Designing a minibinder against a DUF2019 domain-containing protein from Prevotellaceae

Target sequence: MRNIRTIEGALNLFEKNAIIQGEAIISGNYKICNKTHDIITKCINFLKKKNKMDLLLPYLEHKNVSVRYIAASALLPLYTKESKKTLKWIRKKDKSIIGLNAEITLDEWRKEKWMKIIKKLWPKPCVL

Starting binder sequence: SEEEREQLIYAAAQSLLFVLQEWANSLSPEEKAALREELMEKLERLMERRERGDDDDDDDDDD

Structure prediction before any mutation:
């Protein structure tokens, strides 16, 4: 397991592994996709623990579309407007399957937002 | 090829499970597998839509 000791280290590993994951998705190599997912999760958790998730914001404009997508997905609960803008751009412009992932992510975010509202008013949505 | 297409869809669905995990934790292994199959079906339908040229210029937004 890679040891993440610094904020700079977490950002560098995040970027490197997000690039590799995008290549893995496009090539259908789900074993590499899973491995990079584990590393990316550790990077995100490190940044959350340090209260430094805002340092992912520049990655919303990264040249690599997979870096953009993963950063936007991780930032969506915290920086919703900026993350949605990036996901909509990817959905519209990217011709790989990553563009379709962005579309599904936006659709599922709408459902989750509505489910949180319904849970506040009605503890179980299926009880309406 | 069909094998390459299926591997592509599976890898993309795995990535989506990663993203959705923050919103829907506590899923059982059976529930995660069912969600993966649902996401794969959605991806396949969206890929077919794109292949038909039915990609509309959709500017639907929340603001």
């Amino acid at each position: 397991m890679r040891n993440i000791r610094t904020i700079e280290g977490a950002l560098n590993l995040f970027e490197k592994n997000a690039i590799i994951q995008g290549e893995a998705i496009i090539s259908g190599n789900y074993k590499i996709c899973n491995k990079t997912h584990d590393i990316i999760t550790k990077c995100i958790n490190f940044l959350k623990k340090k209260n430094k998730m805002d340092l992912l914001l520049p990655y919303l404009e990264h040249k690599n579309v997979s870096v953009r997508y993963i950063a936007a997905s991780a930032l969506l609960p915290l920086y919703t407007k900026e993350s949605k803008k990036t996901l909509k751009w990817i959905r519209k412009k990217d011709k790989s399957i990553i563009g379709l992932n962005a579309e599904i992510t936006l659709d599922e975010w709408r459902k989750e937002k509505w489910m949180k509202i319904i849970k506040k008013l009605w503890p179980k949505p299926c009880v309406l | 090829s069909e094998e390459e297409r299926e591997q592509l869809i599976y890898a993309a669905a795995q990535s989506l499970l990663f993203v959705l995990q923050e919103w829907a934790n506590s899923l059982s292994p059976e529930e995660k597998a069912a969600l993966r199959e649902e996401l794969m079906e959605k991806l396949e339908r969206l890929m077919e839509r794109r292949e038909r040229g039915d990609d509309d210029d959709d500017d639907d937004d929340d603001d």

All structures and binding outcomes here are computed predictions, not measurements.

Problem: The starting binder is the first working design, the one each candidate is built from and compared with. What does the mutation F18T do to it?

Solution: It is expected to hurt. In the binder's first helix, Phe18 rests against the target's His37. Threonine keeps that contact and adds a hydrogen bond, which apparently cannot replace the broad aromatic surface.

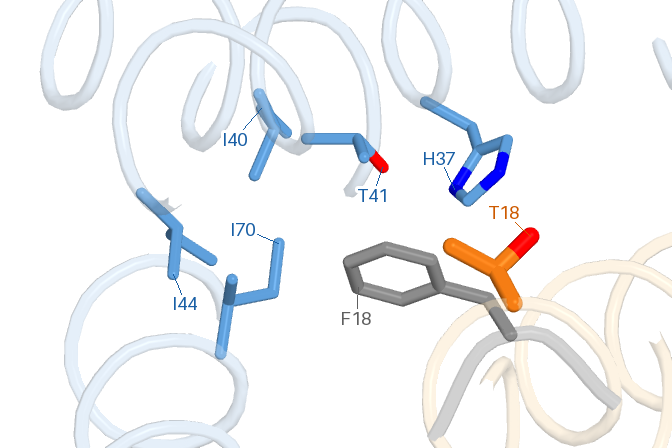
F18T near the target's His37 and Ile40, with the old side chain gray, the new one orange and target residues blue. Only one of the repeated predictions is pictured each time, with dashes for its possible hydrogen bonds; some don't hold up in repeat predictions, and the text doesn't count them.

Problem: How does D59E, in the binder's acidic third helix, affect binding?

Solution: No real change is expected. Neither aspartate nor the longer glutamate touches the target consistently, so the working design stays.

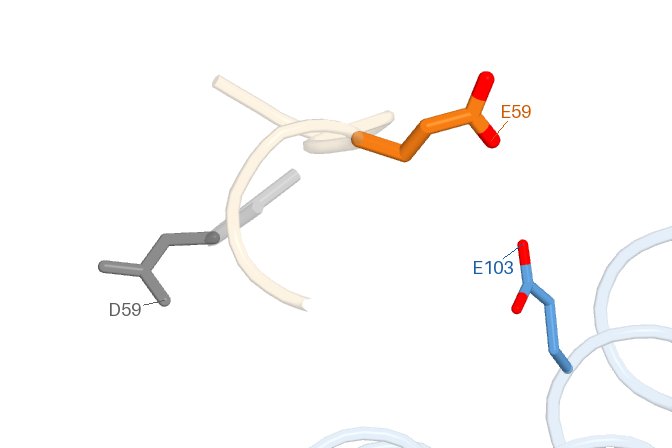
D59E and the target's Glu103, with the old binder overlaid on the new pose.

Problem: What follows from A12V in the first helix?

Solution: A much weaker binder is expected. Binder Ala12 sits against target Ile97, and its backbone hydrogen-bonds to target Asn101. Valine keeps the first contact but loses the bond, and binder Gln7, Leu8 and Tyr10 change or lose partners. The branched side chain probably nudges the helix out of place.

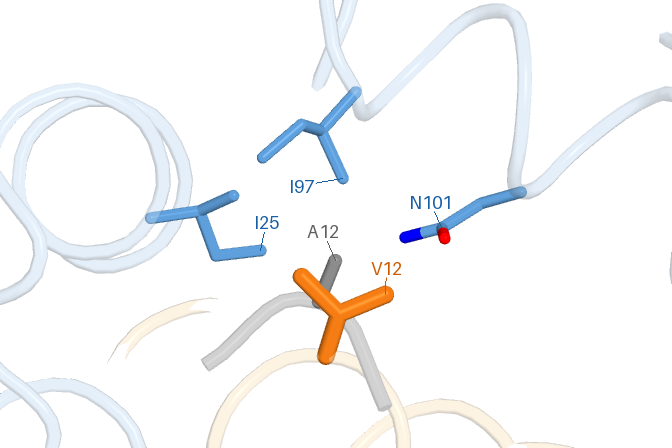
A12V beside the target's Ile25, Ile97 and Asn101.

Problem: What is the effect of L43D in the binder's second helix?

Solution: It is expected to hurt badly. Leu43 lies on the target's Ile97 and Ile104, while the aspartate candidate has no reliably predicted placement. Burying a charge against these nonpolar residues is probably too costly.

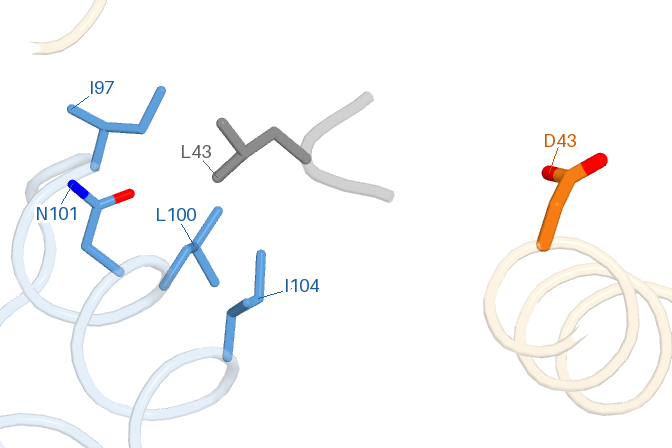
L43D overlaid on the earlier design's pose, near the target's Ile97, Leu100, Asn101 and Ile104.

Problem: How does L43Y fare at the same position?

Solution: This candidate is expected to be a weaker binder. Tyrosine keeps both target isoleucines, reaches Leu100 and hydrogen-bonds to Asn101. However, binder Ala12 and Leu16 lose their contacts with Asn101, suggesting that the ring gains its own at the first helix's expense.

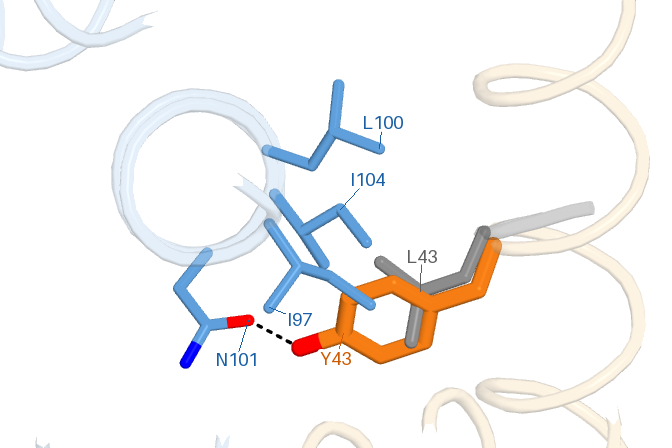
L43Y among the target's Ile97, Leu100, Asn101 and Ile104.

Problem: What happens with L16H/D57E?

Solution: The pair is expected to hurt severely. Binder Leu16 normally meets target Asn101 and Ile104, whereas Asp57 only grazes target Lys92. After the mutations, the binder's position is too uncertain to read contacts from. A polar ring at the closely packed position 16 is the likelier cause, though this candidate cannot separate the two.

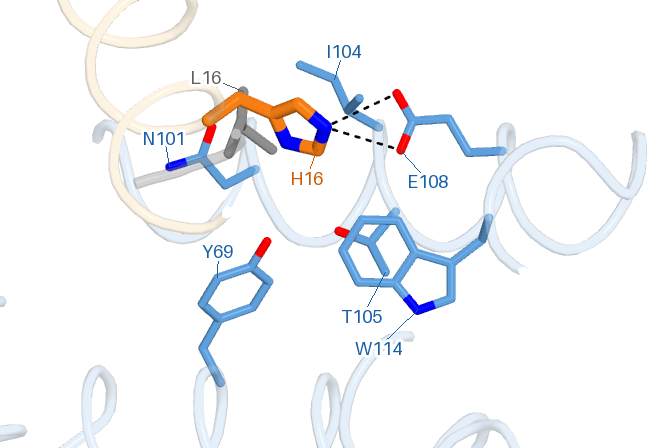
L16H near the target's Asn101, Ile104 and Thr105.

Problem: What about L16M/F18V, both in the first helix?

Solution: A weaker binder is expected. Methionine retains the target's Asn101 and Ile104, valine retains His37, and the binder's acidic tail even gains salt bridges to target Lys88 and Lys92. The contacts therefore explain little. Losing the ring at 18 would fit the threonine result, but methionine may contribute.

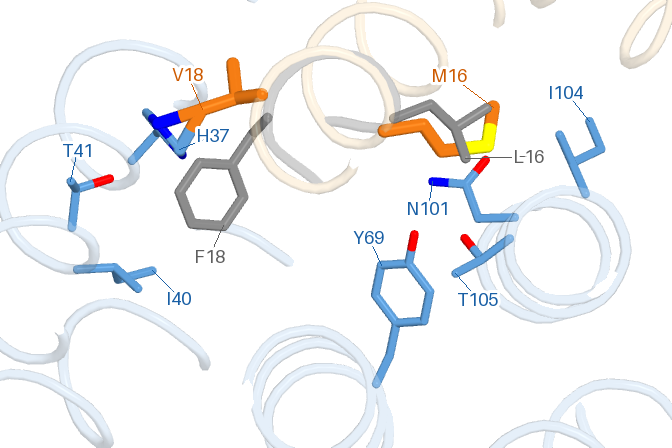
L16M/F18V with the target's His37, Asn101 and Ile104.

Problem: Does D60Q, which removes a charge from the tail, alter the prediction?

Solution: Binding is expected to stay much the same. Binder Asp60 only brushes target Arg91, and glutamine has no lasting partner, so little is at stake. The mutation is not kept.

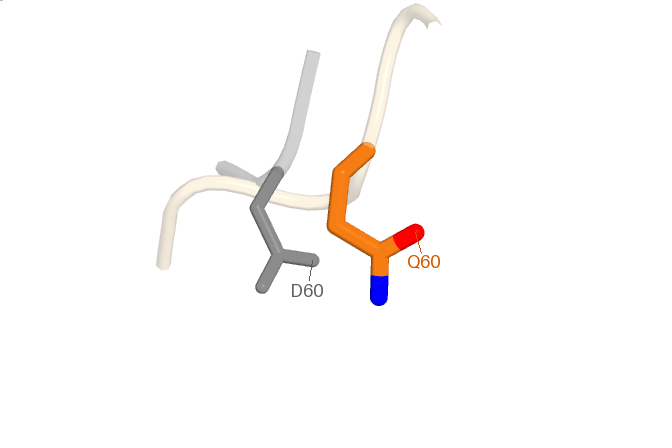
D60Q, with no target residue close enough to draw.

Problem: What does L46S do in the second helix?

Solution: The mutation is expected to hurt. Binder Leu46 spans the target's Leu100, Glu103 and Ile104, but serine reaches only Leu100. A small polar side chain seems to leave this largely nonpolar patch poorly covered.

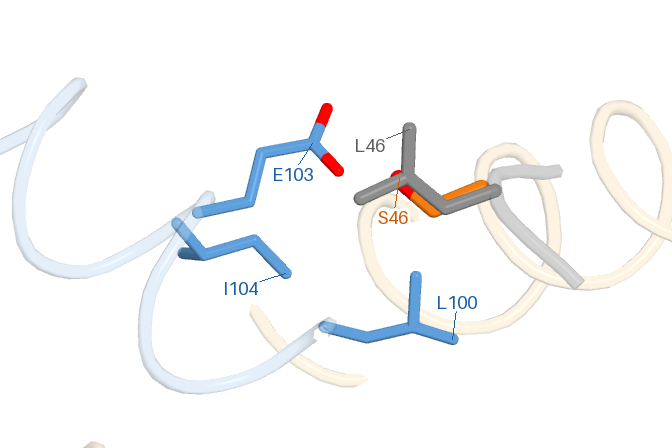
L46S facing the target's Leu100, Glu103 and Ile104.

Problem: How does A12I/S15A compare with the working design?

Solution: It is expected to be a far weaker binder. Binder Ile12 touches target Ile25 and Ile97 but loses the backbone bond to Asn101. Position 15 trades target Ile25 for His37, and binder Leu8 slides from target Ile26 and Ile97 to Gly28 and Tyr30. This resembles the displacement with A12V, although the share due to S15A is unknown.

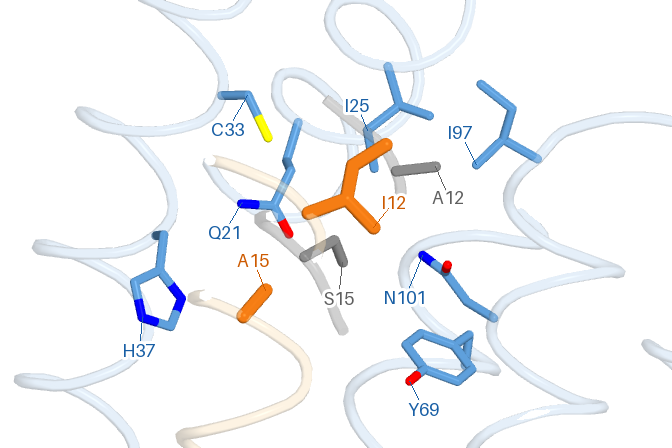
A12I/S15A near the target's Ile25, His37, Ile97 and Asn101.

Problem: What comes of E22I/D58A, in the first helix and the tail?

Solution: A stronger binder is expected, and this candidate becomes the working design. Binder Glu22 forms a salt bridge with target Lys48. Isoleucine instead nestles against target Ile44 and Ala74, with a backbone hydrogen bond to Lys48. Binder Leu16, Val19 and Leu20 gain target Trp114, while Trp23 lets go of target Leu76 and Thr105. Position 58 has no stable contact either way, so nonpolar packing at 22 is the likelier source of the gain, though it is not tested alone.

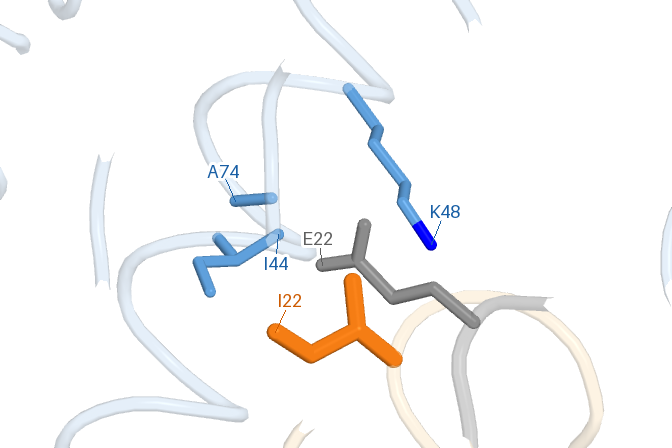
E22I by the target's Ile44, Lys48 and Ala74, with the old binder overlaid on the new pose.

Problem: With E22I/D58A in place, what does K42R do in the second helix?

Solution: It is expected to help, so it joins the working design. Like lysine, arginine forms a salt bridge with target Glu108 despite the positive Lys111 nearby, but it also lies against Ile104. Binder Trp23 regains target Leu76 and Thr105, although Leu16 and Val19 leave target Trp114 and Ile22 loses its backbone bond. Arginine probably suits this spot by combining charge pairing with extra packing.

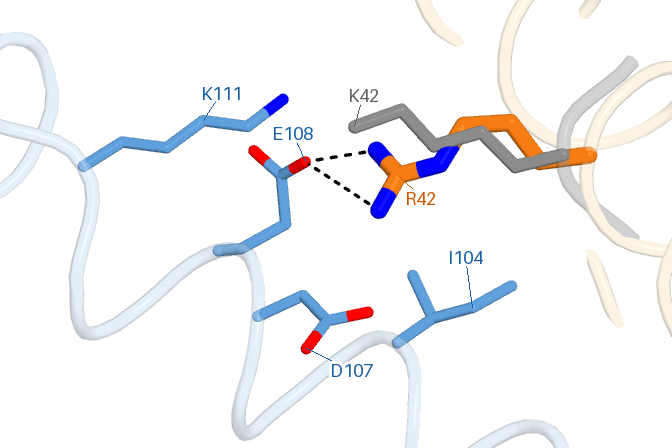
K42R among the target's Ile104, Asp107, Glu108 and Lys111.

Problem: Starting from E22I/K42R/D58A, what is the effect of A12G?

Solution: The candidate is expected to be a weaker binder. Glycine preserves the backbone bond to target Asn101 but has no methyl group to meet Ile97, and it tends to destabilize helices. Farther along, binder Trp23 loses target Thr105, Ile118 and Trp122. Alanine appears to be the size that allows both the packing and the bond.

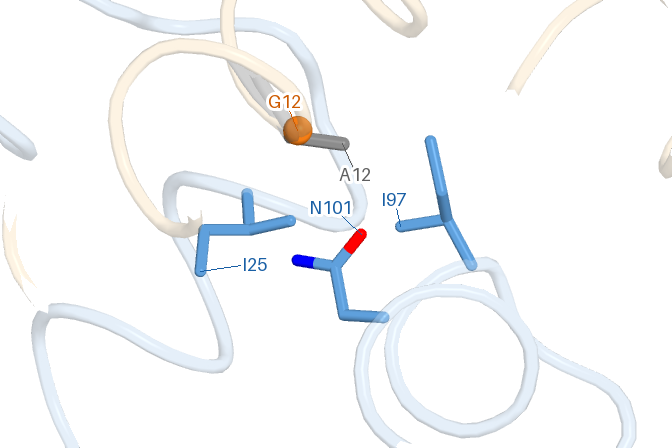
A12G beside the target's Ile25, Ile97 and Asn101.

Problem: How does L16V fare?

Solution: It is expected to make little difference and is not adopted. Valine keeps target Asn101 but no longer reaches Ile104, and binder Ile22 swaps target Ala74 for Trp122. Ile104 may be covered well enough by the binder's second helix to permit a shorter nonpolar residue here.

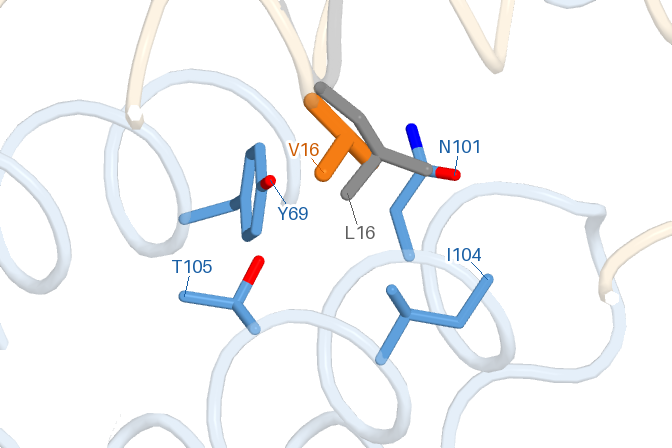
L16V near the target's Tyr69, Asn101, Ile104 and Thr105.

Problem: What is predicted for F18G/M47W, one mutation in each main helix?

Solution: Together they are expected to hurt greatly. Unlike phenylalanine, glycine scarcely reaches target His37. Tryptophan keeps methionine's contact with target Leu100 and adds Ile97, but binder Trp23 loses target Trp114, Ile118 and Trp122. The missing ring at 18 is a plausible cause, and the effect of M47W alone is unknown.

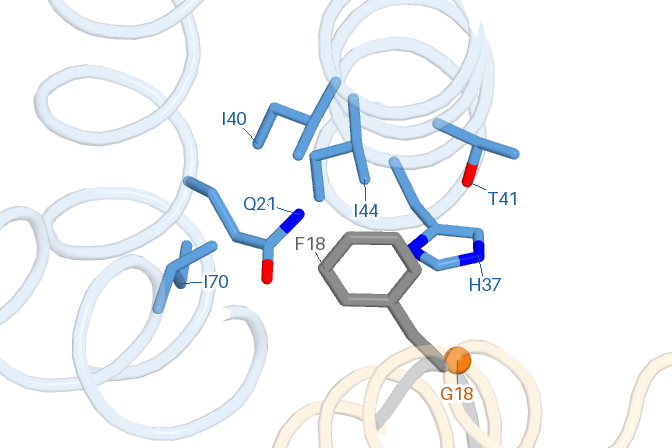
F18G facing the target's His37, Ile40, Thr41 and Ile44.

Problem: What does the combination F18G/V19I do?

Solution: A much weaker binder is expected. Binder Gly18 replaces ring packing with a backbone hydrogen bond to target His37. Ile19 keeps valine's partners, target Tyr69 and Ser73, and adds Ile70 and Trp114, yet binder Trp23 loses target Thr105 and Glu108. Either the lost ring or the added bulk could unseat the helix.

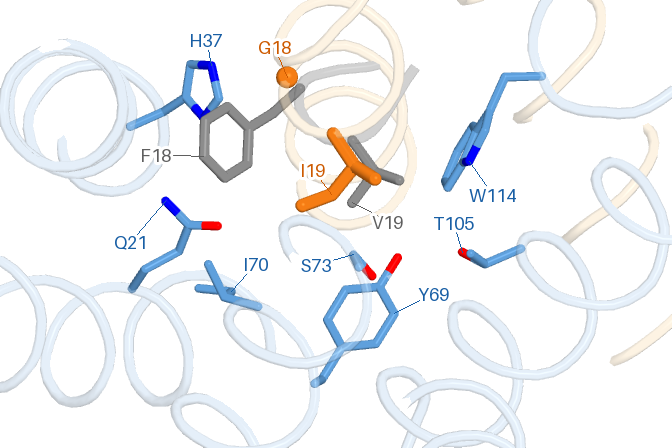
F18G/V19I with the target's His37, Tyr69, Ile70, Ser73 and Trp114.

Problem: What happens with A12G/N25G?

Solution: This pair is expected to hurt. Binder Gly12 again keeps its bond to target Asn101 while losing Ile97. In the loop after the binder's first helix, Asn25 touches target Leu121, and glycine gives that up. The setback is broadly like that of A12G alone, so no clear extra cost can be assigned to N25G.

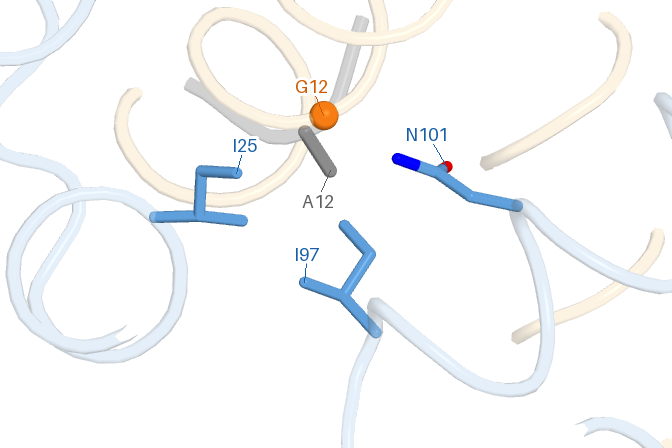
A12G with the target's Ile25, Ile97 and Asn101.

Problem: How does L43Y behave in the current working design?

Solution: A weaker binder is again expected. Tyrosine adds target Leu100 and Asn101 to leucine's contacts, and binder Ala12 again loses its backbone bond to Asn101. Binder Ser15 picks up a bond to that residue, apparently without making up the loss. Tyrosine seems to crowd this site in both backgrounds.

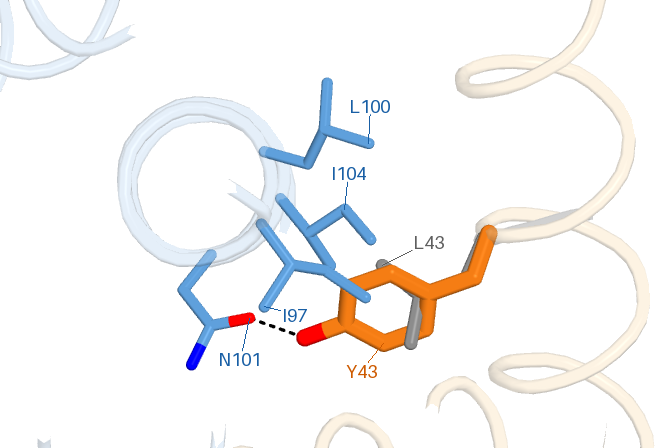
L43Y against the target's Ile97, Leu100, Asn101 and Ile104.

Problem: What is the outcome of A12G/V19I?

Solution: It is expected to be a far weaker binder. Binder Gly12 loses target Ile97, while Ile19 touches target Tyr69 and Ser73 just as valine does. Binder Trp23 loses target Ile118 and Trp122, and binder Leu27 loses target Trp114. The drop exceeds that of A12G alone, suggesting that V19I adds a cost in this background, though its own contacts do not show why.

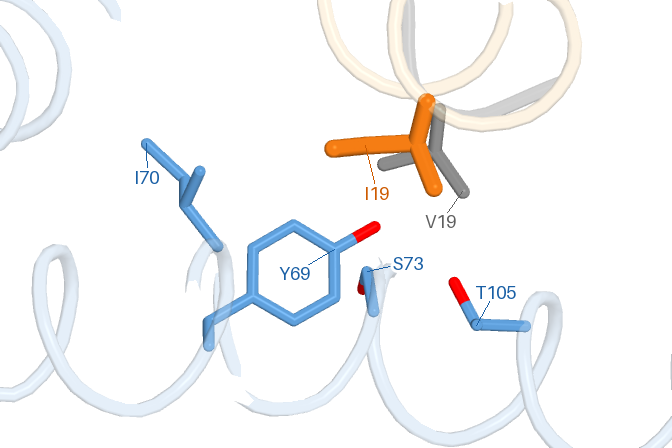
V19I near the target's Tyr69, Ile70, Ser73 and Thr105.

The best design overall carries E22I/K42R/D58A. It is expected to be a much stronger binder than the start, and its interface is predicted with confidence.

Final binder sequence: SEEEREQLIYAAAQSLLFVLQIWANSLSPEEKAALREELMERLERLMERRERGDDDDADDDDD

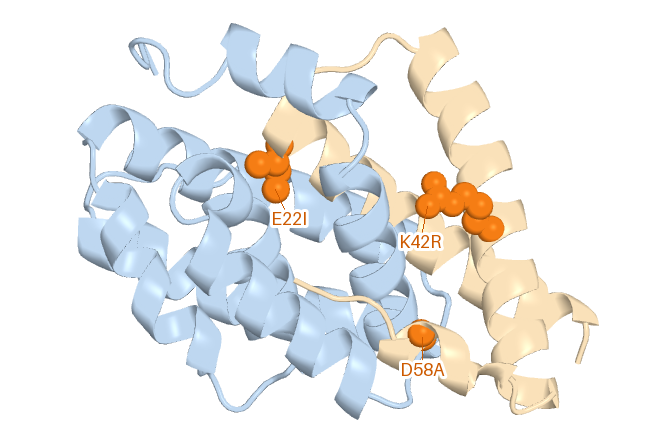
The final complex, with the target pale blue, the binder pale orange and side chains that differ from the start as orange spheres.

Against this target, the predictions favor two binder helices with closely fitted, mostly nonpolar side chains. In the first, position 12 does best as alanine, which touches target Ile97 while its backbone bonds to Asn101. Position 16 accepts leucine or valine, position 18 favors phenylalanine against target His37, and position 19 favors valine against target Tyr69 and Ser73. Isoleucine at 22, on target Ile44 and Ala74, is the probable source of one gain. Binder Trp23 is never mutated, but it sits among target Leu76, Trp109, Trp114 and Ile118, and many weaker candidates disturb its contacts.

In the second helix, the predictions favor leucines at 43 and 46 over the target's Ile97, Leu100 and Ile104 patch, and arginine at 42 to pair with target Glu108 while packing on Ile104. They disfavor glycine or branched residues at 12, smaller residues at 18, aspartate or tyrosine at 43 and serine at 46, and probably histidine at 16 and isoleucine at 19. The single mutations tried in the acidic tail matter little, and a new hydrogen bond is not expected to help when it comes at the expense of a close fit.